Side-chain swaps in a nanobody modelled against an HPt domain

The surface covered by the binder lies on an HPt domain-containing protein from Flavobacteriaceae. It is formed mostly by helices, with a short stretch of loop, and mixes aromatic and aliphatic side chains with polar and charged ones. None of the binders was made or assayed, and all structures and binding effects were computed.

Target sequence: MEQPNLNYVHKLADGNTEFLNQFISIIKSEFPEENETYINAVNAKDNKASAEIVHKLKHKFNILGLEKAYGLAVTYEEQLLKGTYDLHTEFKLILEKITTYLKTI

Starting nanobody (VHH): QVQLVESGGGLVQAGGSLRLSCAASGYTGNIIIMGWFRQAPGKEREGVAAMSMSGGSTLYADSVKGRFTISRDKGKNTVYLQMDSLKPEDTATYYCAALPLSSDFDFKFQWGQGTQVTVSS

Backbone model:
């Protein structure tokens, strides 16, 4: 099972530790609000808002090296536009894994 | 492909101010992050400031906090770096960098050509 990691962020920073810390701080500051937005949109069954926030969250999955989660998010975004929420439980588990990971960095 | 055009560099005395700008063009997709790096001769390139283009979060290197401010035009892919209280140590080539959205998992920073900032004693 894939785990969140900073391998891609390290490549983007190209060895610059201060810039690496800046990327990490941006992710840590934005992710909690995006997570809450996701939960609120899904609870409201707002298809468009749900798809929009999944679109934003999938790019953080990619930055965190979660390639399978990104692919799941692409599929889920399409389903949400059609009003299908079948991947919610799996998507929420990914968000919880990221939440836990961000506390360790 | 994103193209980045920096402007606003120049020569200024210590304590002075400069405003750099960076405009992104050529790529119609969203840019996720824009920021500024600098490189002085004989030193490694270092991050100066960055901004999340979706959330608006800003971050600064410790050496420039309180003196430099990154900002953007609302709804545009243009960022600015207001540099106040400049010191000789700020002398460097300043580069704009952008991370565009990539559906291909081929995330690469795009870099500008750089603009020189020289701060004299």
């Amino acid at each position: 099972m894939e785990q969140p990691n900073l391998n891609y962020v390290h490549k983007l920073a190209d060895g610059n530790t201060e810039f690496l810390n800046q990327f990490i701080s941006i992710i840590k500051s934005e992710f909690p609000e995006e997570n809450e937005t996701y939960i609120n949109a899904v609870n409201a069954k707002d298809n468009k808002a749900s798809a929009e926030i999944v679109h934003k969250l999938k790019h953080k999955f990619n930055i965190l090296g979660l390639e399978k989660a990104y692919g799941l998010a692409v599929t889920y975004e399409e389903q949400l536009l059609k009003g299908t929420y079948d991947l919610h439980t799996e998507f929420k588990l990914i968000l919880e894994k990221i939440t836990t990971y961000l506390k360790t960095i | 492909q994103v193209q980045l055009v920096e402007s606003g560099g120049g020569l200024v005395q210590a304590g002075g101010s400069l405003r750099l700008s960076c405009a992104a063009s050529g790529y119609t997709g969203n840019i996720i992050i824009m920021g500024w790096f600098r490189q002085a001769p004989g030193k490694e390139r270092e991050g100066v400031a960055a901004m999340s283009m979706s959330g608006g979060s800003t971050l600064y290197a410790d050496s420039v906090k309180g003196r430099f401010t990154i900002s953007r035009d609302k709804g545009k892919n243009t960022v600015y770096l207001q540099m106040d209280s400049l010191k000789p140590e700020d002398t460097a080539t300043y580069y704009c960098a952008a991370l565009p959205l990539s559906s291909d998992f081929d995330f690469k920073f795009q870099w500008g050509q750089g603009t020189q900032v020289t701060v004299s004693s």

Residues are numbered sequentially along each chain, not by an antibody scheme. Swaps always refer to the binder, and each trial was compared with the parent sequence, meaning the best design up to that point. The starting nanobody could not be placed reliably on the target, so its contacts were unknown.

Trial 1. Gly55→Ser added a small polar side chain in CDR2, at a position with no known partners. Predicted affinity was lower. The binder's placement remained uncertain, so contacts could not explain the loss.

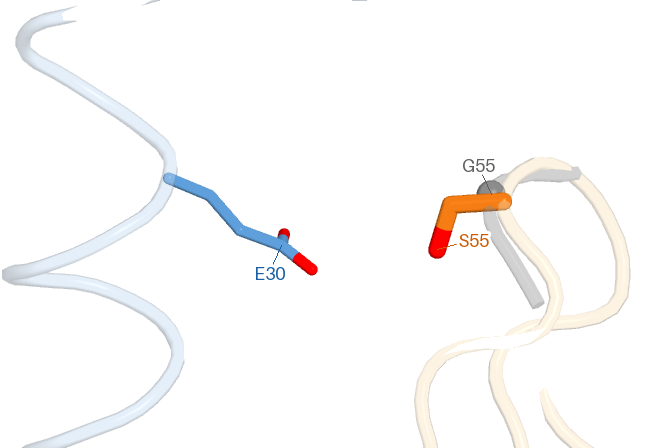
Gly55→Ser near target Glu30, with the old binder laid onto the new pose; close-ups show the old side chain in gray, the new one in orange and target residues in blue. Each close-up shows one of several predicted models, with close polar atoms joined by dashes; the text counts only contacts that most of the models share.

Trial 2. Phe105→Leu exchanged an aromatic ring in CDR3, whose contacts were likewise unknown, for a smaller aliphatic group. Predicted affinity was essentially unchanged, and the parent sequence was retained. No dependable binding mode emerged with leucine either.

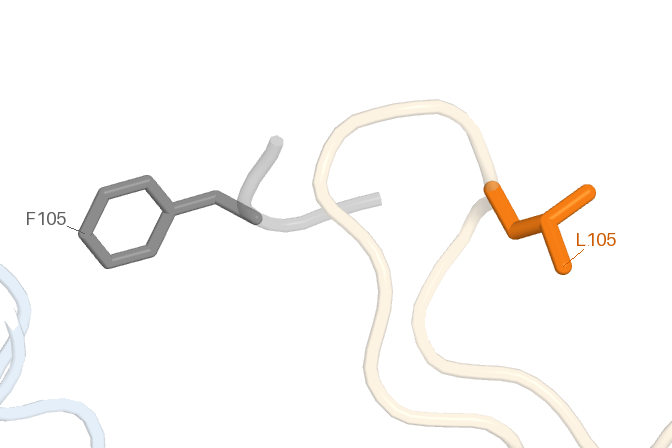
Phe105→Leu, with the old binder laid onto the new pose and no target residue near enough to draw.

Trial 3. Phe105→Tyr added a hydroxyl to the same ring. This was predicted to diminish binding. Since leucine had been tolerated, the position may have disfavored added polarity or length, but there was no trustworthy complex in which to check this.

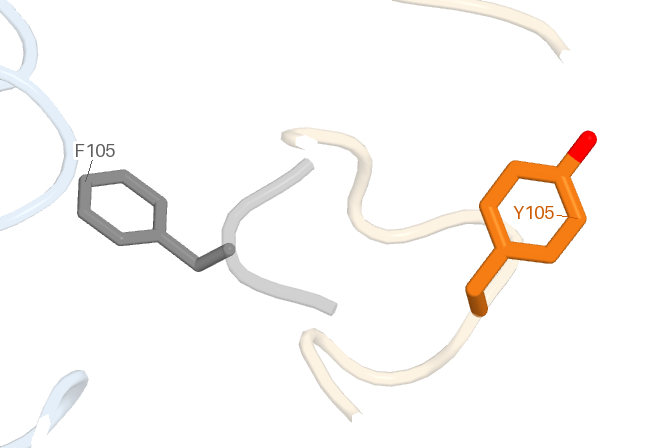
Phe105→Tyr, with the old binder laid onto the new pose and no target residue within drawing range.

Trial 4. Ser57→Asp introduced a negative charge in CDR2, where the serine had no established contacts. The variant had lower predicted affinity. Its position on the target was still unresolved, leaving the cause open.

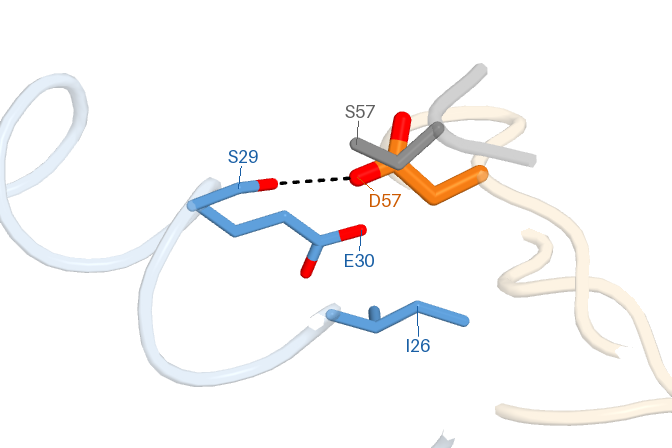
Ser57→Asp with target Ile26, Ser29 and Glu30.

Trial 5. Gly55→Tyr put a large aromatic side chain on the CDR2 glycine, whose partners remained unknown. Predicted affinity fell, again without a reliable complex. As both a small and a large replacement had cost something, the loop may have depended on the backbone freedom of glycine.

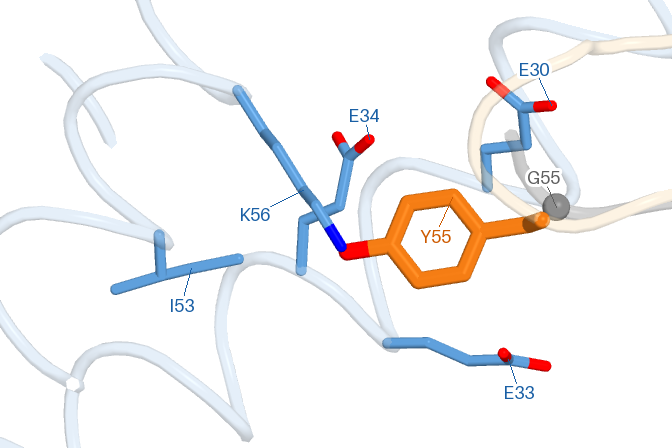
Gly55→Tyr with target Glu30, Glu33, Glu34, Ile53 and Lys56.

Trial 6. Phe107→Pro replaced another CDR3 phenylalanine of undetermined contacts. The swap was predicted to boost binding and was carried forward. The nanobody now took up a well-defined position, with Pro107 resting against target Tyr8 and Lys11. Proline restricts the backbone and offers a compact nonpolar ring, so it may have both steadied CDR3 and suited the tyrosine ring and the aliphatic stem of the lysine.

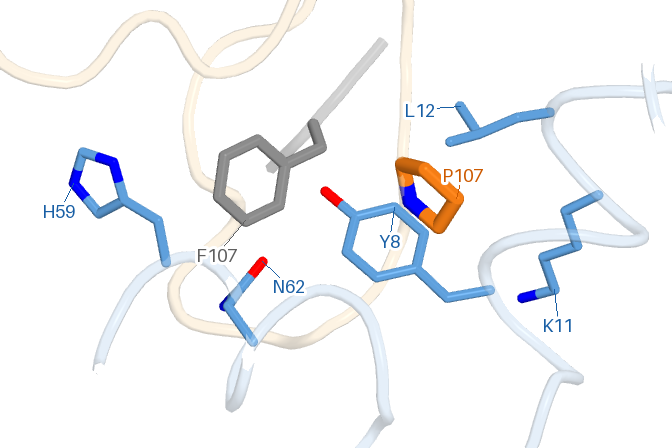
Phe107→Pro with target Tyr8, Lys11, Leu12, His59 and Asn62.

Trial 7. Asp106→Gly removed a CDR3 carboxylate that formed a salt bridge with target Lys11. Predicted affinity was lower, and the binder's placement became uncertain again. Losing the charge pair and loosening the backbone next to Pro107 could each have contributed.

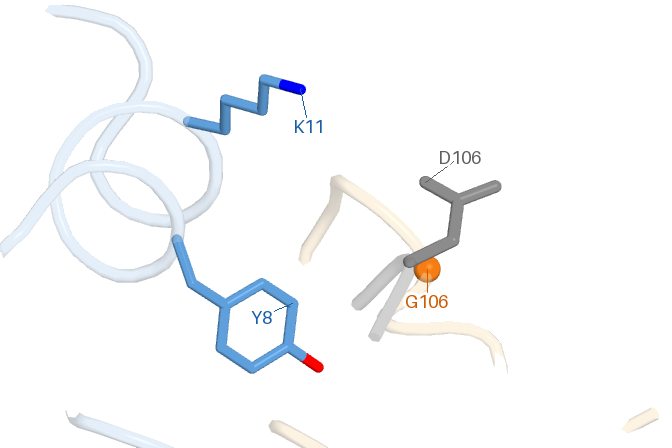
Asp106→Gly with target Tyr8 and Lys11.

Trial 8. Ile33→Leu altered the branching of a CDR1 side chain that lay against target Phe23. The result was a higher predicted affinity, and this variant became the parent sequence. Leu33 only brushed target Phe19 and Phe23, while binder Leu59 lost its packing against Phe23. These contacts did not account for the gain, although leucine may have been a better shape for the space beside the two rings.

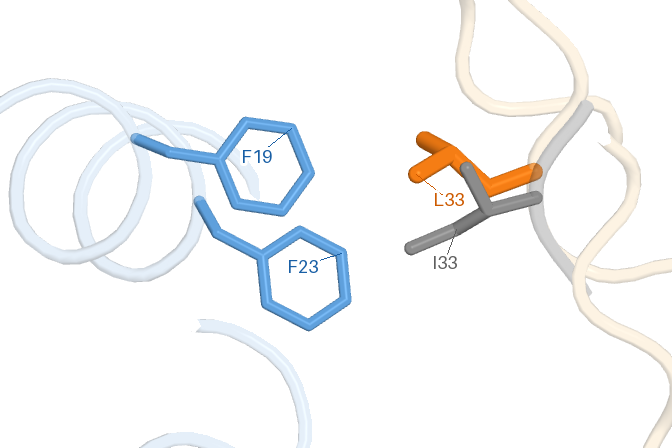
Ile33→Leu with target Phe19 and Phe23.

Trial 9. Gly55→Trp placed the largest side chain on a glycine that just grazed target Glu30. It was predicted to diminish binding. Trp55 packed against target Glu30 and Glu34 and hydrogen-bonded to the latter, and binder Asn30 gained contact with target His59. However, the backbone hydrogen bond between binder Ser57 and target Glu30 disappeared. Together with the serine and tyrosine results, this suggested that a side chain here disturbed CDR2 by more than new contacts could repay.

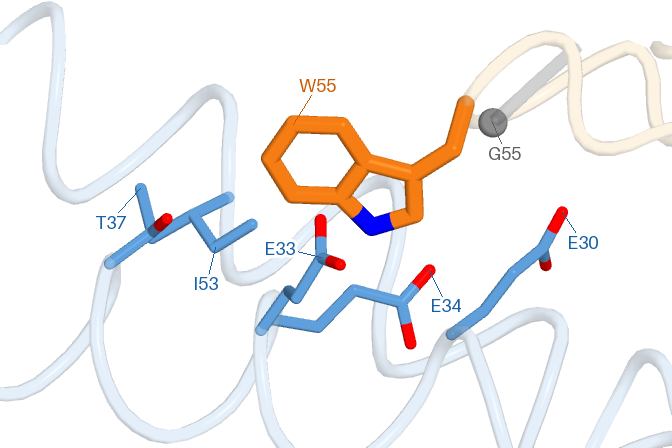
Gly55→Trp with target Glu30, Glu33, Glu34, Thr37 and Ile53.

Trial 10. Ile32→Tyr enlarged a CDR1 residue that packed against target His59 and Ile63. Predicted affinity went down. The tyrosine kept both partners and also reached target Phe23. In CDR3, Leu99 gained packing with target Tyr8, but Leu101 lost it with target Tyr70. The larger ring may have shifted the neighboring loop to make room for itself.

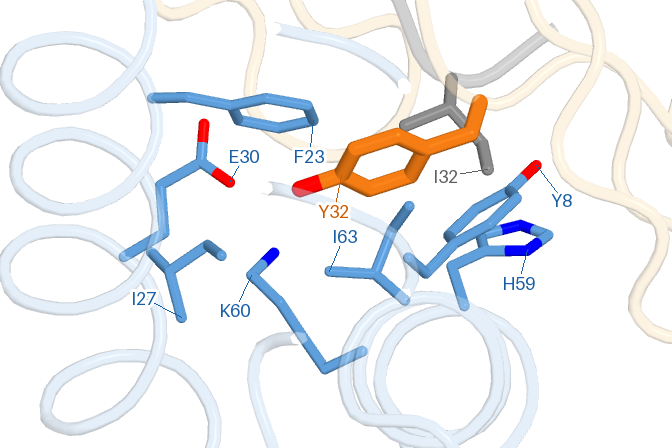
Ile32→Tyr with target Tyr8, Phe23, Ile27, Glu30, His59, Lys60 and Ile63.

Trial 11. Asn30→Asp + Leu101→Pro changed two loops at once. In CDR1, Asn30 had made only glancing contact with target His55 and His59, while in CDR3, Leu101 had packed against target His59, Asn62 and Tyr70. Together the swaps were predicted to boost binding, and both were kept. Asp30 packed against and hydrogen-bonded to both histidines, whereas Pro101 retained only His59. A carboxylate is a good acceptor for histidine, and proline may have stiffened CDR3, but neither swap was tried alone and the credit could not be divided.

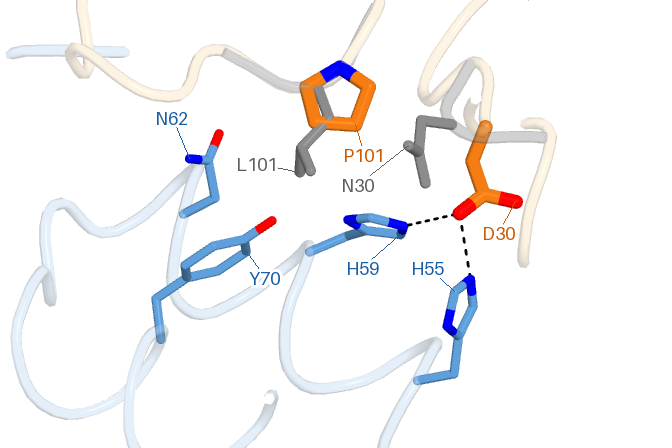
Asn30→Asp + Leu101→Pro with target His55, His59, Asn62 and Tyr70.

Trial 12. Ile32→Tyr was applied to the updated parent sequence, in which the isoleucine still lay against target His59 and Ile63. The computed affinity was lower. Tyr32 packed against target His59, Asn62 and Ile63, with hydrogen bonds to Asn62 and the His59 backbone, but binder Pro101 lost its contact with His59. As in trial 10, the ring seemed to gain partners at the expense of position 101.

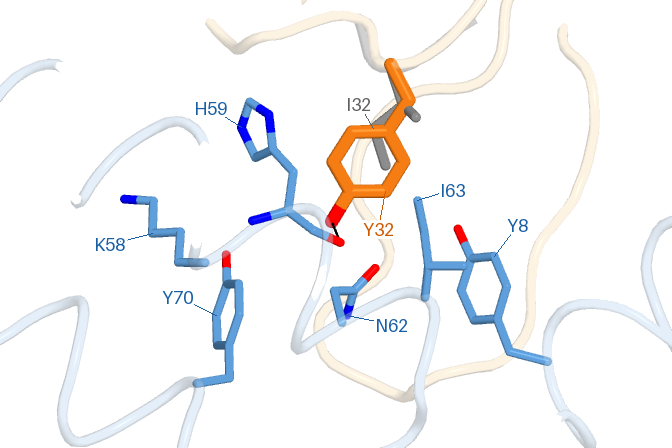
Ile32→Tyr with target Tyr8, Lys58, His59, Asn62, Ile63 and Tyr70.

Trial 13. Gly29→Ser + Ile32→Tyr combined two CDR1 swaps, at a glycine with no lasting target contact and at the isoleucine touching target His59 and Ile63. The pair was predicted to diminish binding. Ser29 found no steady partner, and Tyr32 added packing and a hydrogen bond with target Asn62. Binder Asp30 and Pro101 no longer packed against target His55 and His59, respectively, and the backbone hydrogen bond of binder Ser57 with target Glu30 was lost. Tyrosine alone had been unfavorable, so the serine's share was unclear.

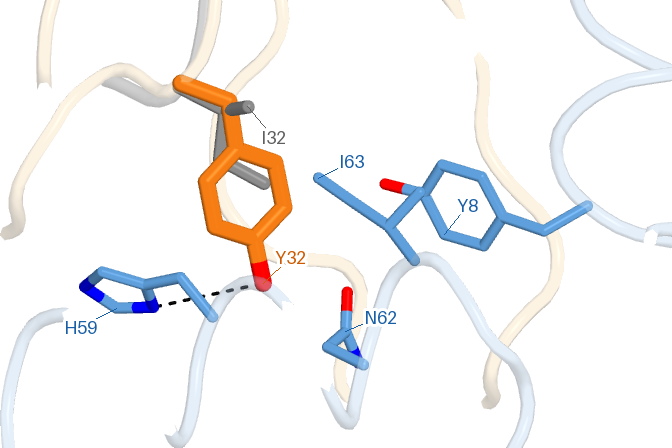
Ile32→Tyr with target Tyr8, His59, Asn62 and Ile63.

Trial 14. Ser57→Gly removed a CDR2 side chain from a residue that packed against target Ile26 and Glu30 and made hydrogen bonds to Glu30, including a backbone one. Predicted affinity was higher, and the swap joined the parent sequence. Gly57 only skimmed those two residues and binder Ile32 lost its packing with target His59, but binder Gly55 gained a backbone hydrogen bond with target Glu30. The smaller, more flexible residue probably let CDR2 settle differently around the glutamate. A preference for minimal bulk near this acid would also fit the poorer result with aspartate.

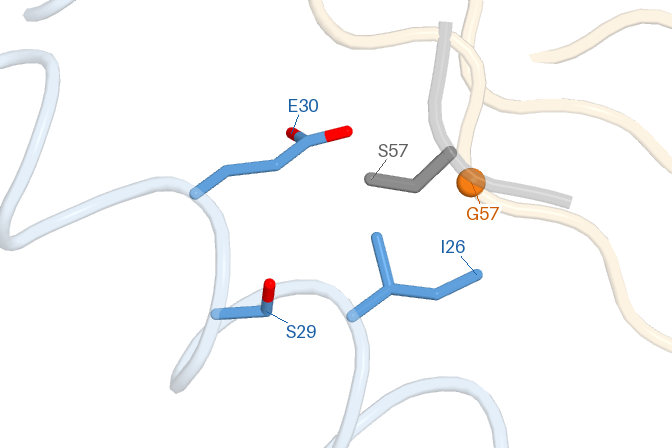
Ser57→Gly with target Ile26, Ser29 and Glu30.

Trial 15. Ile32→Tyr + Asp106→Gly replaced an isoleucine that now packed only against target Ile63 and an aspartate that lightly touched target Tyr8 and Lys11. Predicted affinity was far lower. Tyr32 contacted target Phe23, His59 and Ile63, while binder Asp30 lost its packing with target His55. The backbone hydrogen bond with target Asn62 passed from binder Ser102 to Gly106, suggesting that CDR3 had rearranged. Each swap had been unfavorable in an earlier parent sequence, and both may have contributed.

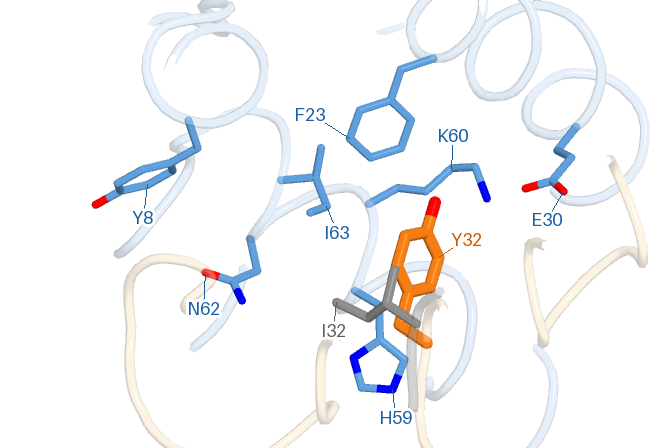
Ile32→Tyr with target Tyr8, Phe23, Glu30, His59, Lys60, Asn62 and Ile63.

Trial 16. Gly29→Ser + Asp106→Gly involved one residue with no persistent target contact and another at the fringe of target Tyr8 and Lys11. This combination was predicted to diminish binding. Neither new residue held a steady contact, and binder Phe105 lost its packing against target Asn62, Gly65 and Leu66. The adjacent glycine may have loosened this part of CDR3, although the trial did not separate the two swaps.

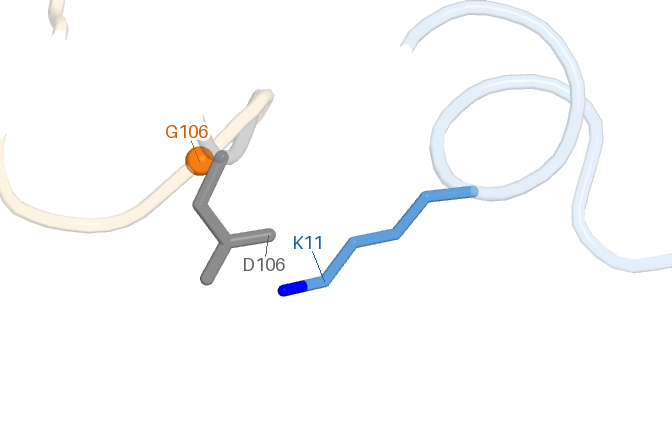
Asp106→Gly with target Lys11.

Trial 17. Ile32→Tyr + Lys108→Glu paired the enlargement beside target Ile63 with a charge reversal at a CDR3 lysine that had no stable partner on the target. Predicted affinity dropped sharply. Tyr32 packed against target His59 and Ile63, Glu108 remained without a steady contact, and binder Asp106 gained a salt bridge with target Lys11. The contacts did not explain so large a loss, and the charge reversal was never examined alone.

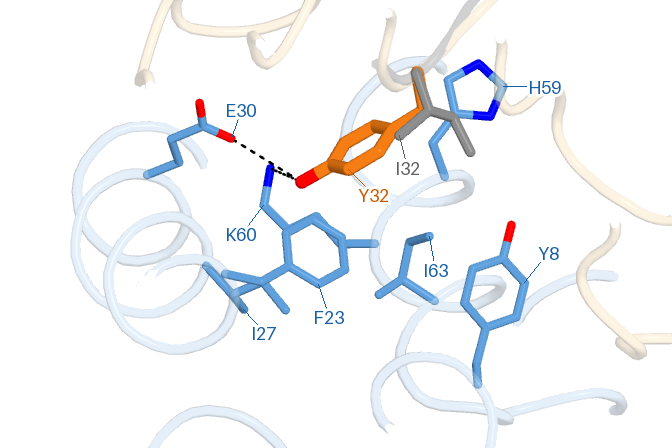
Ile32→Tyr with target Tyr8, Phe23, Ile27, Glu30, His59, Lys60 and Ile63.

Trial 18. Asp106→Gly was made by itself, removing the side chain that grazed target Tyr8 and Lys11. It was predicted to diminish binding greatly. Gly106 kept only faint contact with Tyr8, and binder Phe105 came away from target Gly65 and Leu66. Because this parent sequence had no salt bridge at position 106, the aspartate probably mattered also for maintaining the loop shape that presented Phe105.

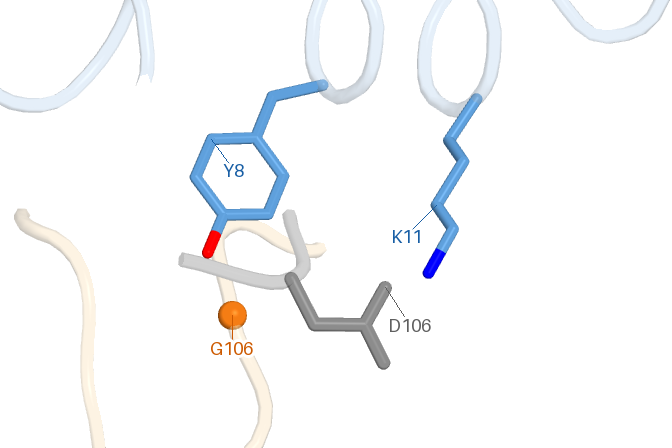
Asp106→Gly with target Tyr8 and Lys11.

The best design overall came from trial 14 and carried Asn30→Asp + Ile33→Leu + Ser57→Gly + Leu101→Pro + Phe107→Pro. Its predicted affinity was far higher than that of the starting nanobody, and its interface was modelled with confidence.

Final sequence: QVQLVESGGGLVQAGGSLRLSCAASGYTGDIILMGWFRQAPGKEREGVAAMSMSGGGTLYADSVKGRFTISRDKGKNTVYLQMDSLKPEDTATYYCAALPPSSDFDPKFQWGQGTQVTVSS

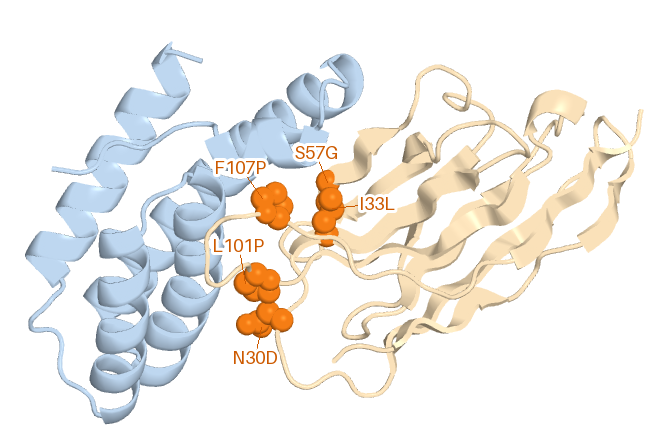
The whole final complex, with the target in pale blue, the binder in pale orange and the side chains that differ from the start as orange spheres.

The predictions favored nonpolar side chains, mostly compact ones, over the target's hydrophobic patches. In CDR3, Leu99, Pro107 and Phe109 together covered target Tyr8, Lys11 and Leu12, while Phe105 spanned target Asn62, Gly65, Leu66, Glu67 and Tyr70. Binder Ile32 rested on target Ile63, and binder Leu33 and Leu59 shared target Phe19 and Phe23, with Leu59 also reaching Gln22 and Ile26.

At the polar sites, the predictions favored small hydrogen-bonding groups and backbone contacts. Binder Asp30 engaged target His55 and His59, with binder Pro101 also against His59, although these two swaps were supported only as a pair. Binder Ser52 and Gly55 bonded to target Glu30, and Ser54 to target Glu34, with glycine preferred at both 55 and 57. Backbone hydrogen bonds also linked binder Tyr60, Asp62 and Ser102 to target Gln22, Glu18 and Asn62, respectively, though the Asp62–Glu18 contact brought like charges together.

The changes to avoid, according to the predictions, were tyrosine at binder position 32, glycine at 106, any of the tested side chains at 55 and, on the weaker evidence of unplaced binders, aspartate at 57 and tyrosine at 105. Added bulk often made new contacts while lowering predicted affinity, so the models favored residues that appeared to preserve the fit of the loops.